User: A glutamate on a short helix, beside a stretch of mostly hydrophobic loop, marks the site on my target, a peptidase M15A C-terminal domain-containing protein from a hydrothermal vent metagenome. The binder is a nanobody, numbered sequentially along its chain rather than by an antibody scheme.

Target: MSLIFFKMDEFVCGCGCGRNEIDPGFVAILDKIRTTYYDRPLVVTSGYRCPEWDKKVGGKGNHPTGSAVDMLVSKGTNMYDFTQACFAMGIPRVIVYRDKPHIHIDTVADKPKGVFVL

Starting nanobody: EVQLVESGGGLVQPGGSLRLSCAASGRSISDLNMAWFRQAPGQEREFVAGIVTSLDTTLYADSVRGRFTNSRDNSKNTLYLQMNSLRAEDTAVYYCAAVDEDRVRNIQAGISWDYWGQGTLVTVSS

Backbone model:
């Protein structure tokens, strides 16, 4: 994999199981966003989640697909620019949280396109 | 080499408060990303709160957001966790963790952290 910024091990499940089924094609999209469109630091807060961990943390099955990621992006200008970069790369789904410092993006199949606020 | 020593654990009633400290040595905490994890008996270690130094940003687990506050005192080279409104489910051994500030990793994953303290026990019981 010819990634410039991200490494695959950044996406390992947070529960300690060691599993990492992140989709390499999804990571390539993230790397392109970081290197070409956004060009600012991006820190993964959650990548792949095993099904058991996803359920425990209240997930809805997105992260177990390997096609979802949560990243630290400050609200305001950085979030505007990051979401613009995501749309340029065809990311169909963005979740913004009122009270959290991260943003969720995914390319999970069979889910509605949109920007959602939680 | 970075060494981390937690303190401040103890027995407290539900609704009570505790402040945990993690004293670091060997490196300045300004050069580290730092986090708190906890592990209850029979449970997997879970993320509690983490500071990403380069972004000056703290992330909290949903279960503690609004009740716990992460902070640092660089002059004492110490990370703090203020725990308020404690509940029985907060009972666990709490661990301080650190990694070089320039490493960009999944901050909620325990494998992302290179340095660990010995832990301090927090018991919330009526």
């Amino acid at each position: 994999m010819s990634l410039i910024f991200f490494k695959m091990d950044e996406f390992v499940c947070g529960c300690g199981c060691g599993r990492n089924e992140i989709d390499p094609g999804f990571v390539a999209i993230l790397d392109k966003i970081r290197t070409t469109y956004y060009d600012r630091p991006l820190v993964v807060t959650s990548g792949y989640r095993c099904p058991e961990w996803d359920k425990k943390v209240g997930g809805k099955g997105n992260h177990p697909t390997g096609s979802a990621v949560d990243m630290l992006v400050s609200k305001g200008t950085n979030m505007y620019d990051f979401t613009q970069a995501c749309f340029a790369m065809g990311i169909p789904r963005v979740i913004v949280y009122r009270d959290k410092p991260h943003i969720h993006i995914d390319t999970v199949a069979d889910k509605p396109k949109g920007v959602f606020v939680l | 080499e970075v060494q981390l020593v937690e303190s401040g654990g103890g027995l407290v009633q539900p609704g009570g408060s505790l402040r945990l400290s993690c004293a670091a040595s060997g490196r300045s905490i300004s050069d580290l990303n730092m986090a708190w994890f906890r592990q209850a008996p029979g449970q997997e270690r879970e993320f509690v709160a983490g500071i990403v130094t380069s972004l000056d940003t703290t992330l909290y687990a949903d279960s503690v957001r609004g009740r716990f506050t992460n902070s640092r005192d660089n002059s004492k080279n110490t990370l703090y966790l203020q725990m308020n409104s404690l509940r029985a489910e907060d009972t666990a051994v709490y661990y301080c963790a650190a990694v070089d500030e320039d490493r960009v990793r999944n901050i909620q994953a325990g494998i992302s952290w290179d340095y660990w303290g010995q832990g301090t026990l927090v018991t919330v019981s009526s």

Where does it sit?

Model: All structures and binding outcomes here are computed, not measured. The nanobody's CDR3 loop runs along the target's Val43, Val44 and Thr45, while CDR2 rests against the target's Val43, Leu72 and Pro101.

User: Does mutating threonine 57 to serine in CDR2, with valine 104 to threonine and arginine 105 to tyrosine in CDR3, help or hurt?

Model: It is predicted to help greatly, and this variant becomes the running best. The pose shifts. Where Val104 touched the target's Val43, Thr104 nestles against Phe5, Phe6 and Leu42 and hydrogen-bonds to Arg34 and the Leu42 backbone. Arg105's salt bridge to the target's Asp9 goes, but Tyr105 lies against Val43 and pairs its backbone with Leu42 and Val44, as strands do in a sheet.

The binder's Arg103 gains a salt bridge to the target's Glu10, while its Asp62 loses one to Lys100. Ser57 gives up threonine's contacts with the target's Leu72 and Pro101. The grip seems to move toward CDR3, though no single mutation can take the credit.

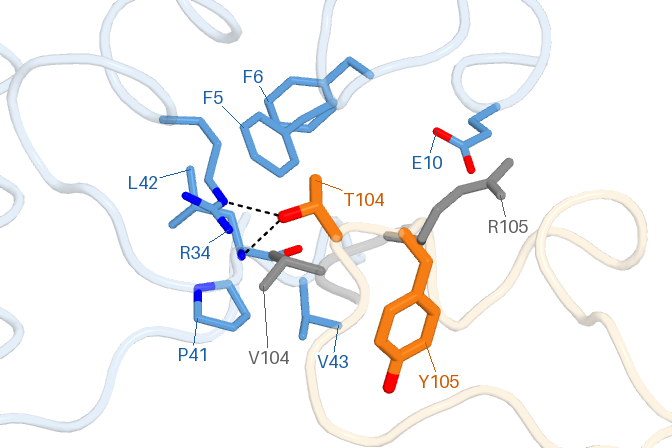
Valine 104 to threonine and arginine 105 to tyrosine near the target's Phe5, Phe6, Arg34 and Leu42, with the old binder laid onto the new pose, old side chains gray, new ones orange and target residues blue. Throughout, dashed lines are the polar contacts of just the one model drawn; the text goes by what most predictions agree on, which may be fewer bonds.

User: Compared with the running best, does arginine 103 to serine improve binding?

Model: No, predicted binding declines sharply, and the variant has no reliable placement. This CDR3 arginine sits near the target's like-charged Lys7, but its salt bridge to Glu10 probably outweighs that repulsion. Serine is short and uncharged, so it cannot replace the bridge.

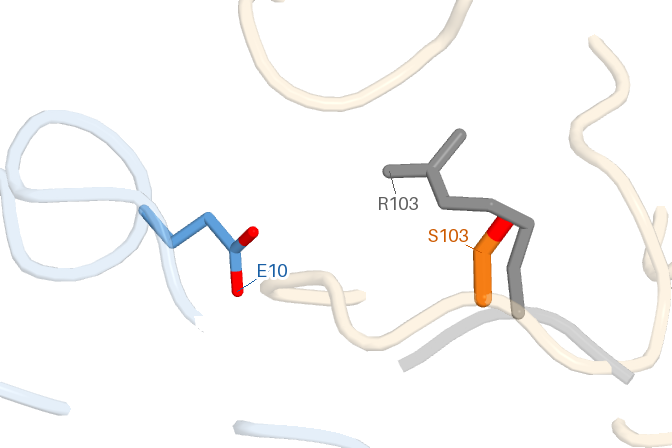
Arginine 103 to serine, with the target's Glu10.

User: Is the valine 52 to isoleucine variant a stronger binder?

Model: No, it is predicted to be much weaker. In CDR2, Val52 touches the target's Val43, whereas Ile52 meets Leu72. The binder's Leu59 also loses Thr45, and its Ile107 loses Val43. The extra carbon may pry apart a close fit.

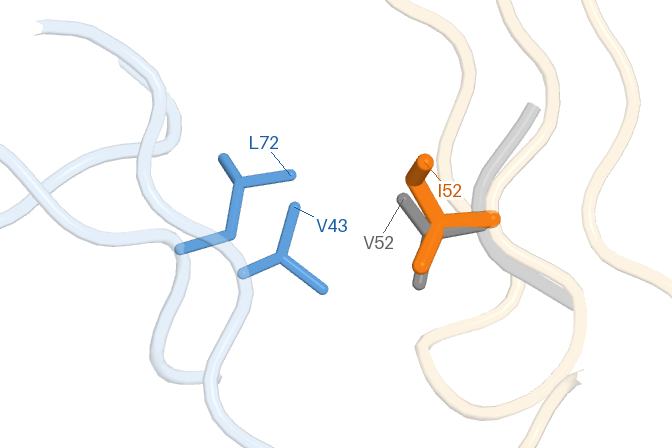
Valine 52 to isoleucine, with the target's Val43 and Leu72.

User: What is your best estimate for serine 112 to glycine: does it strengthen, weaken or preserve binding?

Model: It weakens it greatly, by this estimate. Ser112 in CDR3 touches and hydrogen-bonds to the target's Glu10, and with glycine no dependable pose emerges. Losing the hydroxyl removes a partner for the carboxylate, and glycine may also loosen the loop.

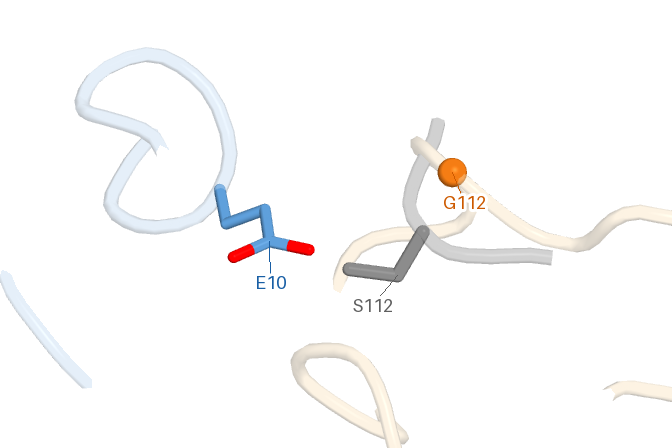
Serine 112 to glycine, laid onto the earlier design's pose, with the target's Glu10.

User: Would the tyrosine 105 to valine variant outcompete the running best?

Model: No, it is expected to lose by a wide margin, and its position on the target is uncertain. Valine could in principle make the same backbone bonds to the target's Leu42 and Val44. That suggests the tyrosine side chain, lying against Val43, helps hold the pairing in place.

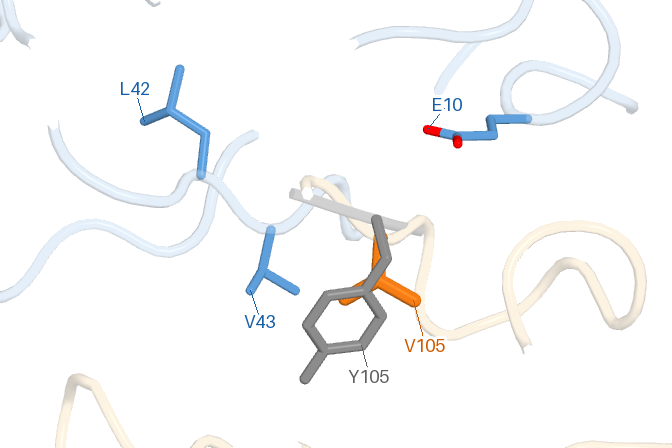
Tyrosine 105 to valine, with the target's Glu10, Leu42 and Val43.

User: After tyrosine 105 to aspartate, how well does the nanobody bind?

Model: Probably far less well, since the prediction again finds no settled pose. Aspartate replaces the ring beside the target's hydrophobic Val43 with a small charged group that is costly to shield from water. As valine also fares badly, charge is unlikely to be the whole explanation.

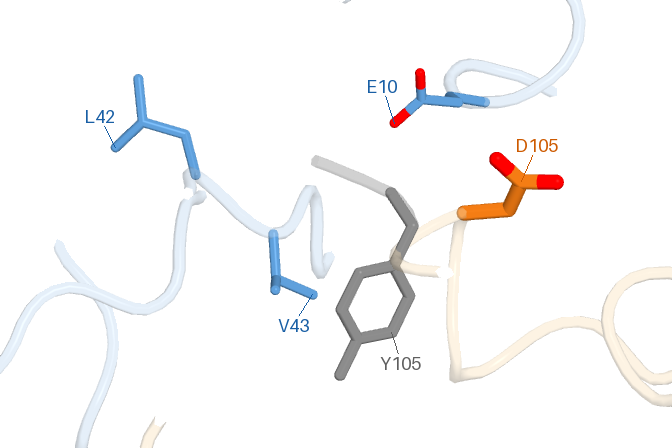
Tyrosine 105 to aspartate, with the target's Glu10, Leu42 and Val43.

User: Does serine 112 to isoleucine help or hurt?

Model: It hurts badly in the prediction, leaving no trustworthy pose. Isoleucine is bulkier than serine and cannot donate its side-chain hydrogen bond to the target's Glu10. Together with the glycine result, this points to a need for a small polar group.

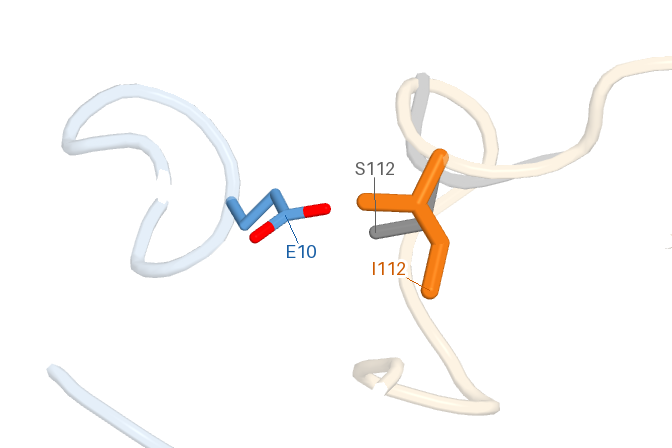
Serine 112 to isoleucine, laid onto the earlier design's pose, with the target's Glu10.

User: Does glutamate 101 to valine improve on the running best?

Model: Yes, predicted binding improves, and the mutation is carried forward. The binder's Glu101, in CDR3, has no lasting contact with the target, and Val101 only grazes Pro41, so the contacts do not explain the gain. Removing a negative charge may suit a site that includes Asp9 and Glu10, but that is conjecture.

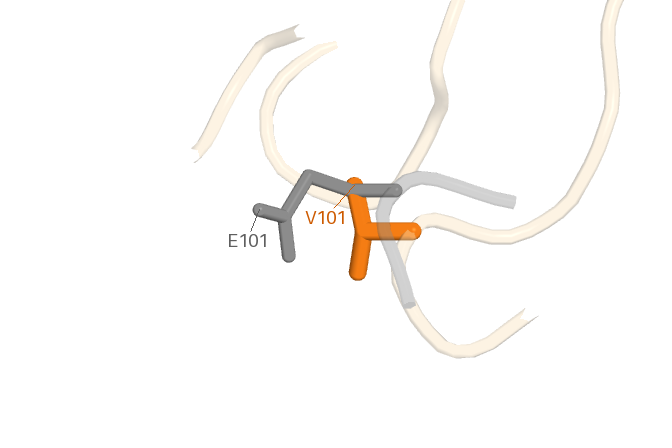
Glutamate 101 to valine, with no target residue close enough to draw.

User: Is a variant with tyrosine 105 to phenylalanine, asparagine 106 to aspartate and isoleucine 111 to valine a stronger binder?

Model: No, it is computed to be far weaker, with no clear docking position. In the running best, Asn106 touches the target's Glu10 and Val44 and hydrogen-bonds to the Glu10 backbone, while Ile111 rests against Asp9 and Glu10. Aspartate would bring negative charge to this acidic patch, a plausible cause. However, Phe105 also lacks a hydroxyl and Val111 is shorter, and these CDR3 effects cannot be separated.

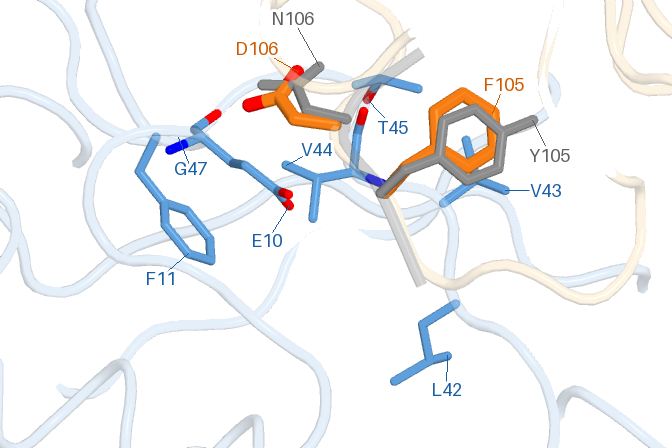
Asparagine 106 to aspartate and tyrosine 105 to phenylalanine, with the target's Glu10, Leu42, Val43 and Val44.

User: Would you estimate that asparagine 106 to methionine strengthens, weakens or preserves binding?

Model: It weakens it, by this estimate. Met106 still touches the target's Glu10 and Val44 and extends to Thr45 and Ser46, but the hydrogen bond to the Glu10 backbone disappears. Broader contact apparently does not repay the loss of a well-placed polar bond.

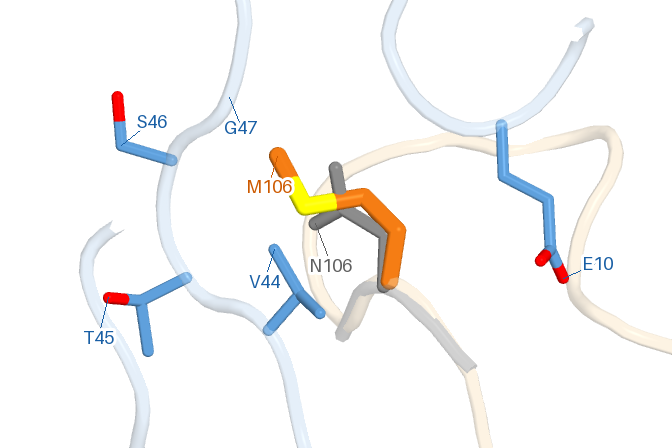
Asparagine 106 to methionine, with the target's Glu10, Val44, Thr45 and Ser46.

User: Would threonine 104 to proline, tyrosine 105 to isoleucine and isoleucine 111 to serine together outcompete the running best?

Model: No, the variant is expected to lose heavily. The pose shifts, and Pro104 touches the target's Glu10 instead of Phe5, Phe6, Arg34 and Leu42. Ile105 keeps Val43, but its backbone bonds to Glu10 in place of Leu42 and Val44. Ser111 leaves Asp9 and Glu10 and only brushes Val12.

The binder's Arg103 and Ser112 also lose their bonds to Glu10, while some starting contacts return, including its Asp62 bridge to Lys100. Proline has neither a hydroxyl nor a backbone NH to donate, which may contribute, but any of these mutations could be responsible.

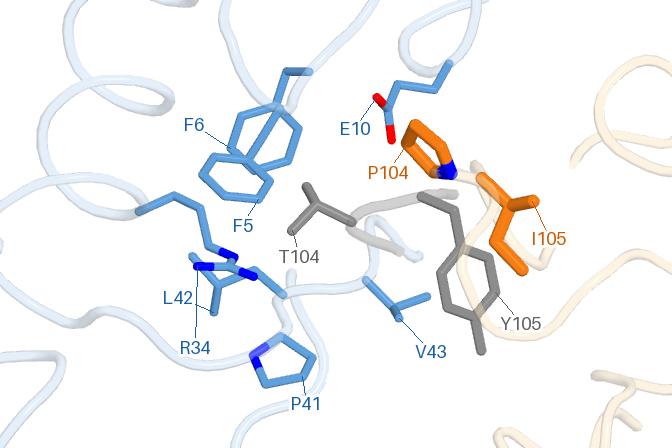
Threonine 104 to proline and tyrosine 105 to isoleucine, with the target's Phe5, Phe6, Glu10, Arg34, Leu42 and Val43.

User: After leucine 55 to phenylalanine, valine 101 to threonine and isoleucine 107 to phenylalanine, how well does it bind?

Model: Probably much less well, as no convincing complex is predicted. In the running best, Leu55 of CDR2 touches the target's Ser74, Val101 skims Pro41, and Ile107 of CDR3 fits against Val43 and Thr45 while pairing its backbone with Val44. A ring at 107 might crowd that pairing, though its effect is not isolated.

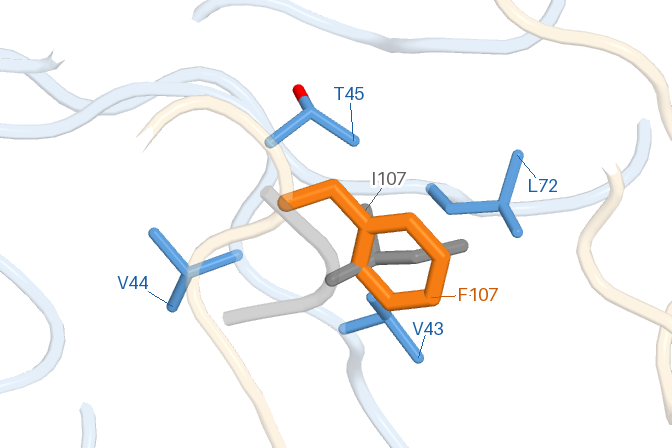
Isoleucine 107 to phenylalanine, with the target's Val43, Val44, Thr45 and Leu72.

User: Does leucine 55 to arginine help or hurt?

Model: It is predicted to hurt. Arg55 touches the target's Ser74 as leucine does, but gains no salt bridge, and the binder's Val52 loses Val43. The longer, charged side chain may nudge CDR2 out of place.

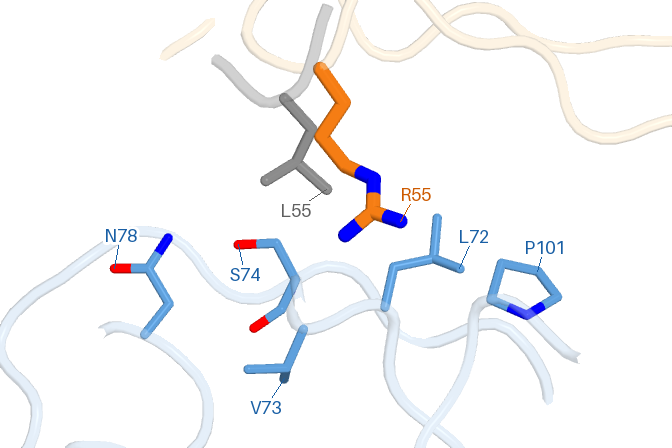
Leucine 55 to arginine, with the target's Leu72, Ser74 and Pro101.

User: Against the running best, does binding improve with leucine 59 to histidine, threonine 104 to isoleucine and isoleucine 111 to leucine?

Model: No, computed binding falls steeply, and the pose is unresolved. Isoleucine at 104 lacks the hydroxyl that lets threonine make polar bonds near the target's Arg34 and Leu42, which is one possible reason. His59 also changes the CDR2 side chain that meets Thr45, and Leu111 reshapes the one beside Asp9 and Glu10, so the cause remains open.

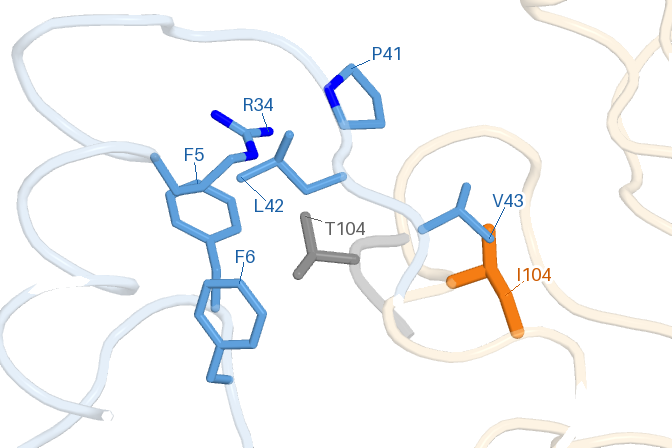
Threonine 104 to isoleucine, laid onto the earlier design's pose, with the target's Phe5, Phe6, Arg34 and Leu42.

User: Is the alanine 109 to leucine variant a stronger binder?

Model: Yes, it is predicted to be stronger, and it becomes the running best. Ala109 in CDR3 scarcely reaches the target's Glu10, whereas Leu109 settles against both Glu10 and Val12. The larger hydrophobic side chain probably covers unused surface, outweighing the contact that the binder's Ile111 loses with Glu10.

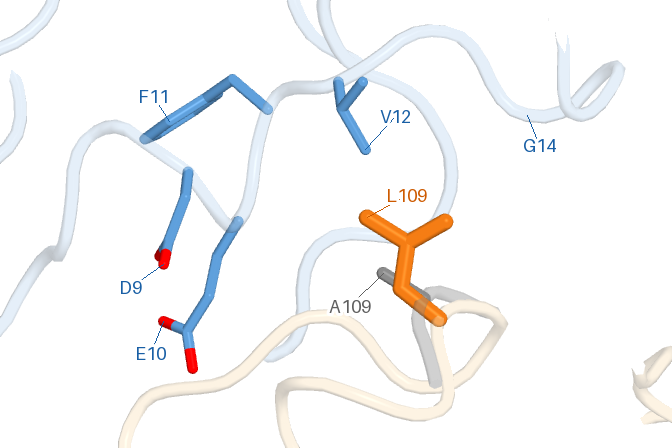
Alanine 109 to leucine, with the target's Asp9, Glu10, Phe11 and Val12.

User: By your estimate, does isoleucine 107 to threonine strengthen, weaken or preserve binding?

Model: It weakens predicted binding greatly. Thr107 keeps the backbone bond to the target's Val44 but loses isoleucine's contacts with Val43 and Thr45. The binder's Thr104 also loses its bond to Arg34, and Tyr105 its pairing with Leu42. New CDR2 contacts with the target's Leu72 and Pro101 do not compensate. Isoleucine's hydrophobic bulk seems to steady the neighboring residues.

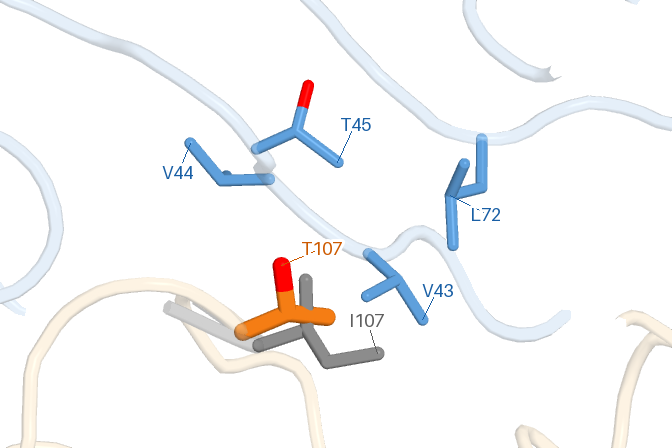
Isoleucine 107 to threonine, with the target's Val43, Val44, Thr45 and Leu72.

User: Which design is best overall?

Model: The one carrying threonine 57 to serine, glutamate 101 to valine, valine 104 to threonine, arginine 105 to tyrosine and alanine 109 to leucine. It is predicted to bind far better than the start, with a confidently modelled interface.

Final nanobody: EVQLVESGGGLVQPGGSLRLSCAASGRSISDLNMAWFRQAPGQEREFVAGIVTSLDSTLYADSVRGRFTNSRDNSKNTLYLQMNSLRAEDTAVYYCAAVDVDRTYNIQLGISWDYWGQGTLVTVSS

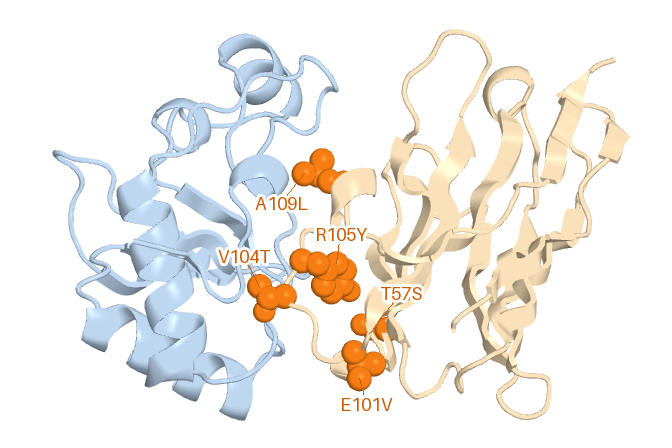
The whole final complex, with the target pale blue, the binder pale orange and side chains that differ from the start as orange spheres.

User: What does this target want from a binder?

Model: The predictions favor a CDR3 that pairs its backbone with the target's Leu42 and Val44, supported by tyrosine at binder position 105 and isoleucine at 107. Threonine at 104 suits the mixed surface of the target's Phe5, Phe6 and Arg34, though it is never changed alone.

Around the target's Glu10, they favor a positive charge at binder position 103, a neutral amide at 106, a small hydroxyl at 112 and a leucine at 109 that reaches the target's Val12. Elsewhere in the binder, they prefer valine at 52, leucine at 55 and valine over glutamate at 101.

They argue against removing the polar partners of Glu10, shrinking the side chains at 105 or 107, and enlarging those at 52 or 55. Added contact appears useful only when the backbone pairing and the bonds to Glu10 stay intact.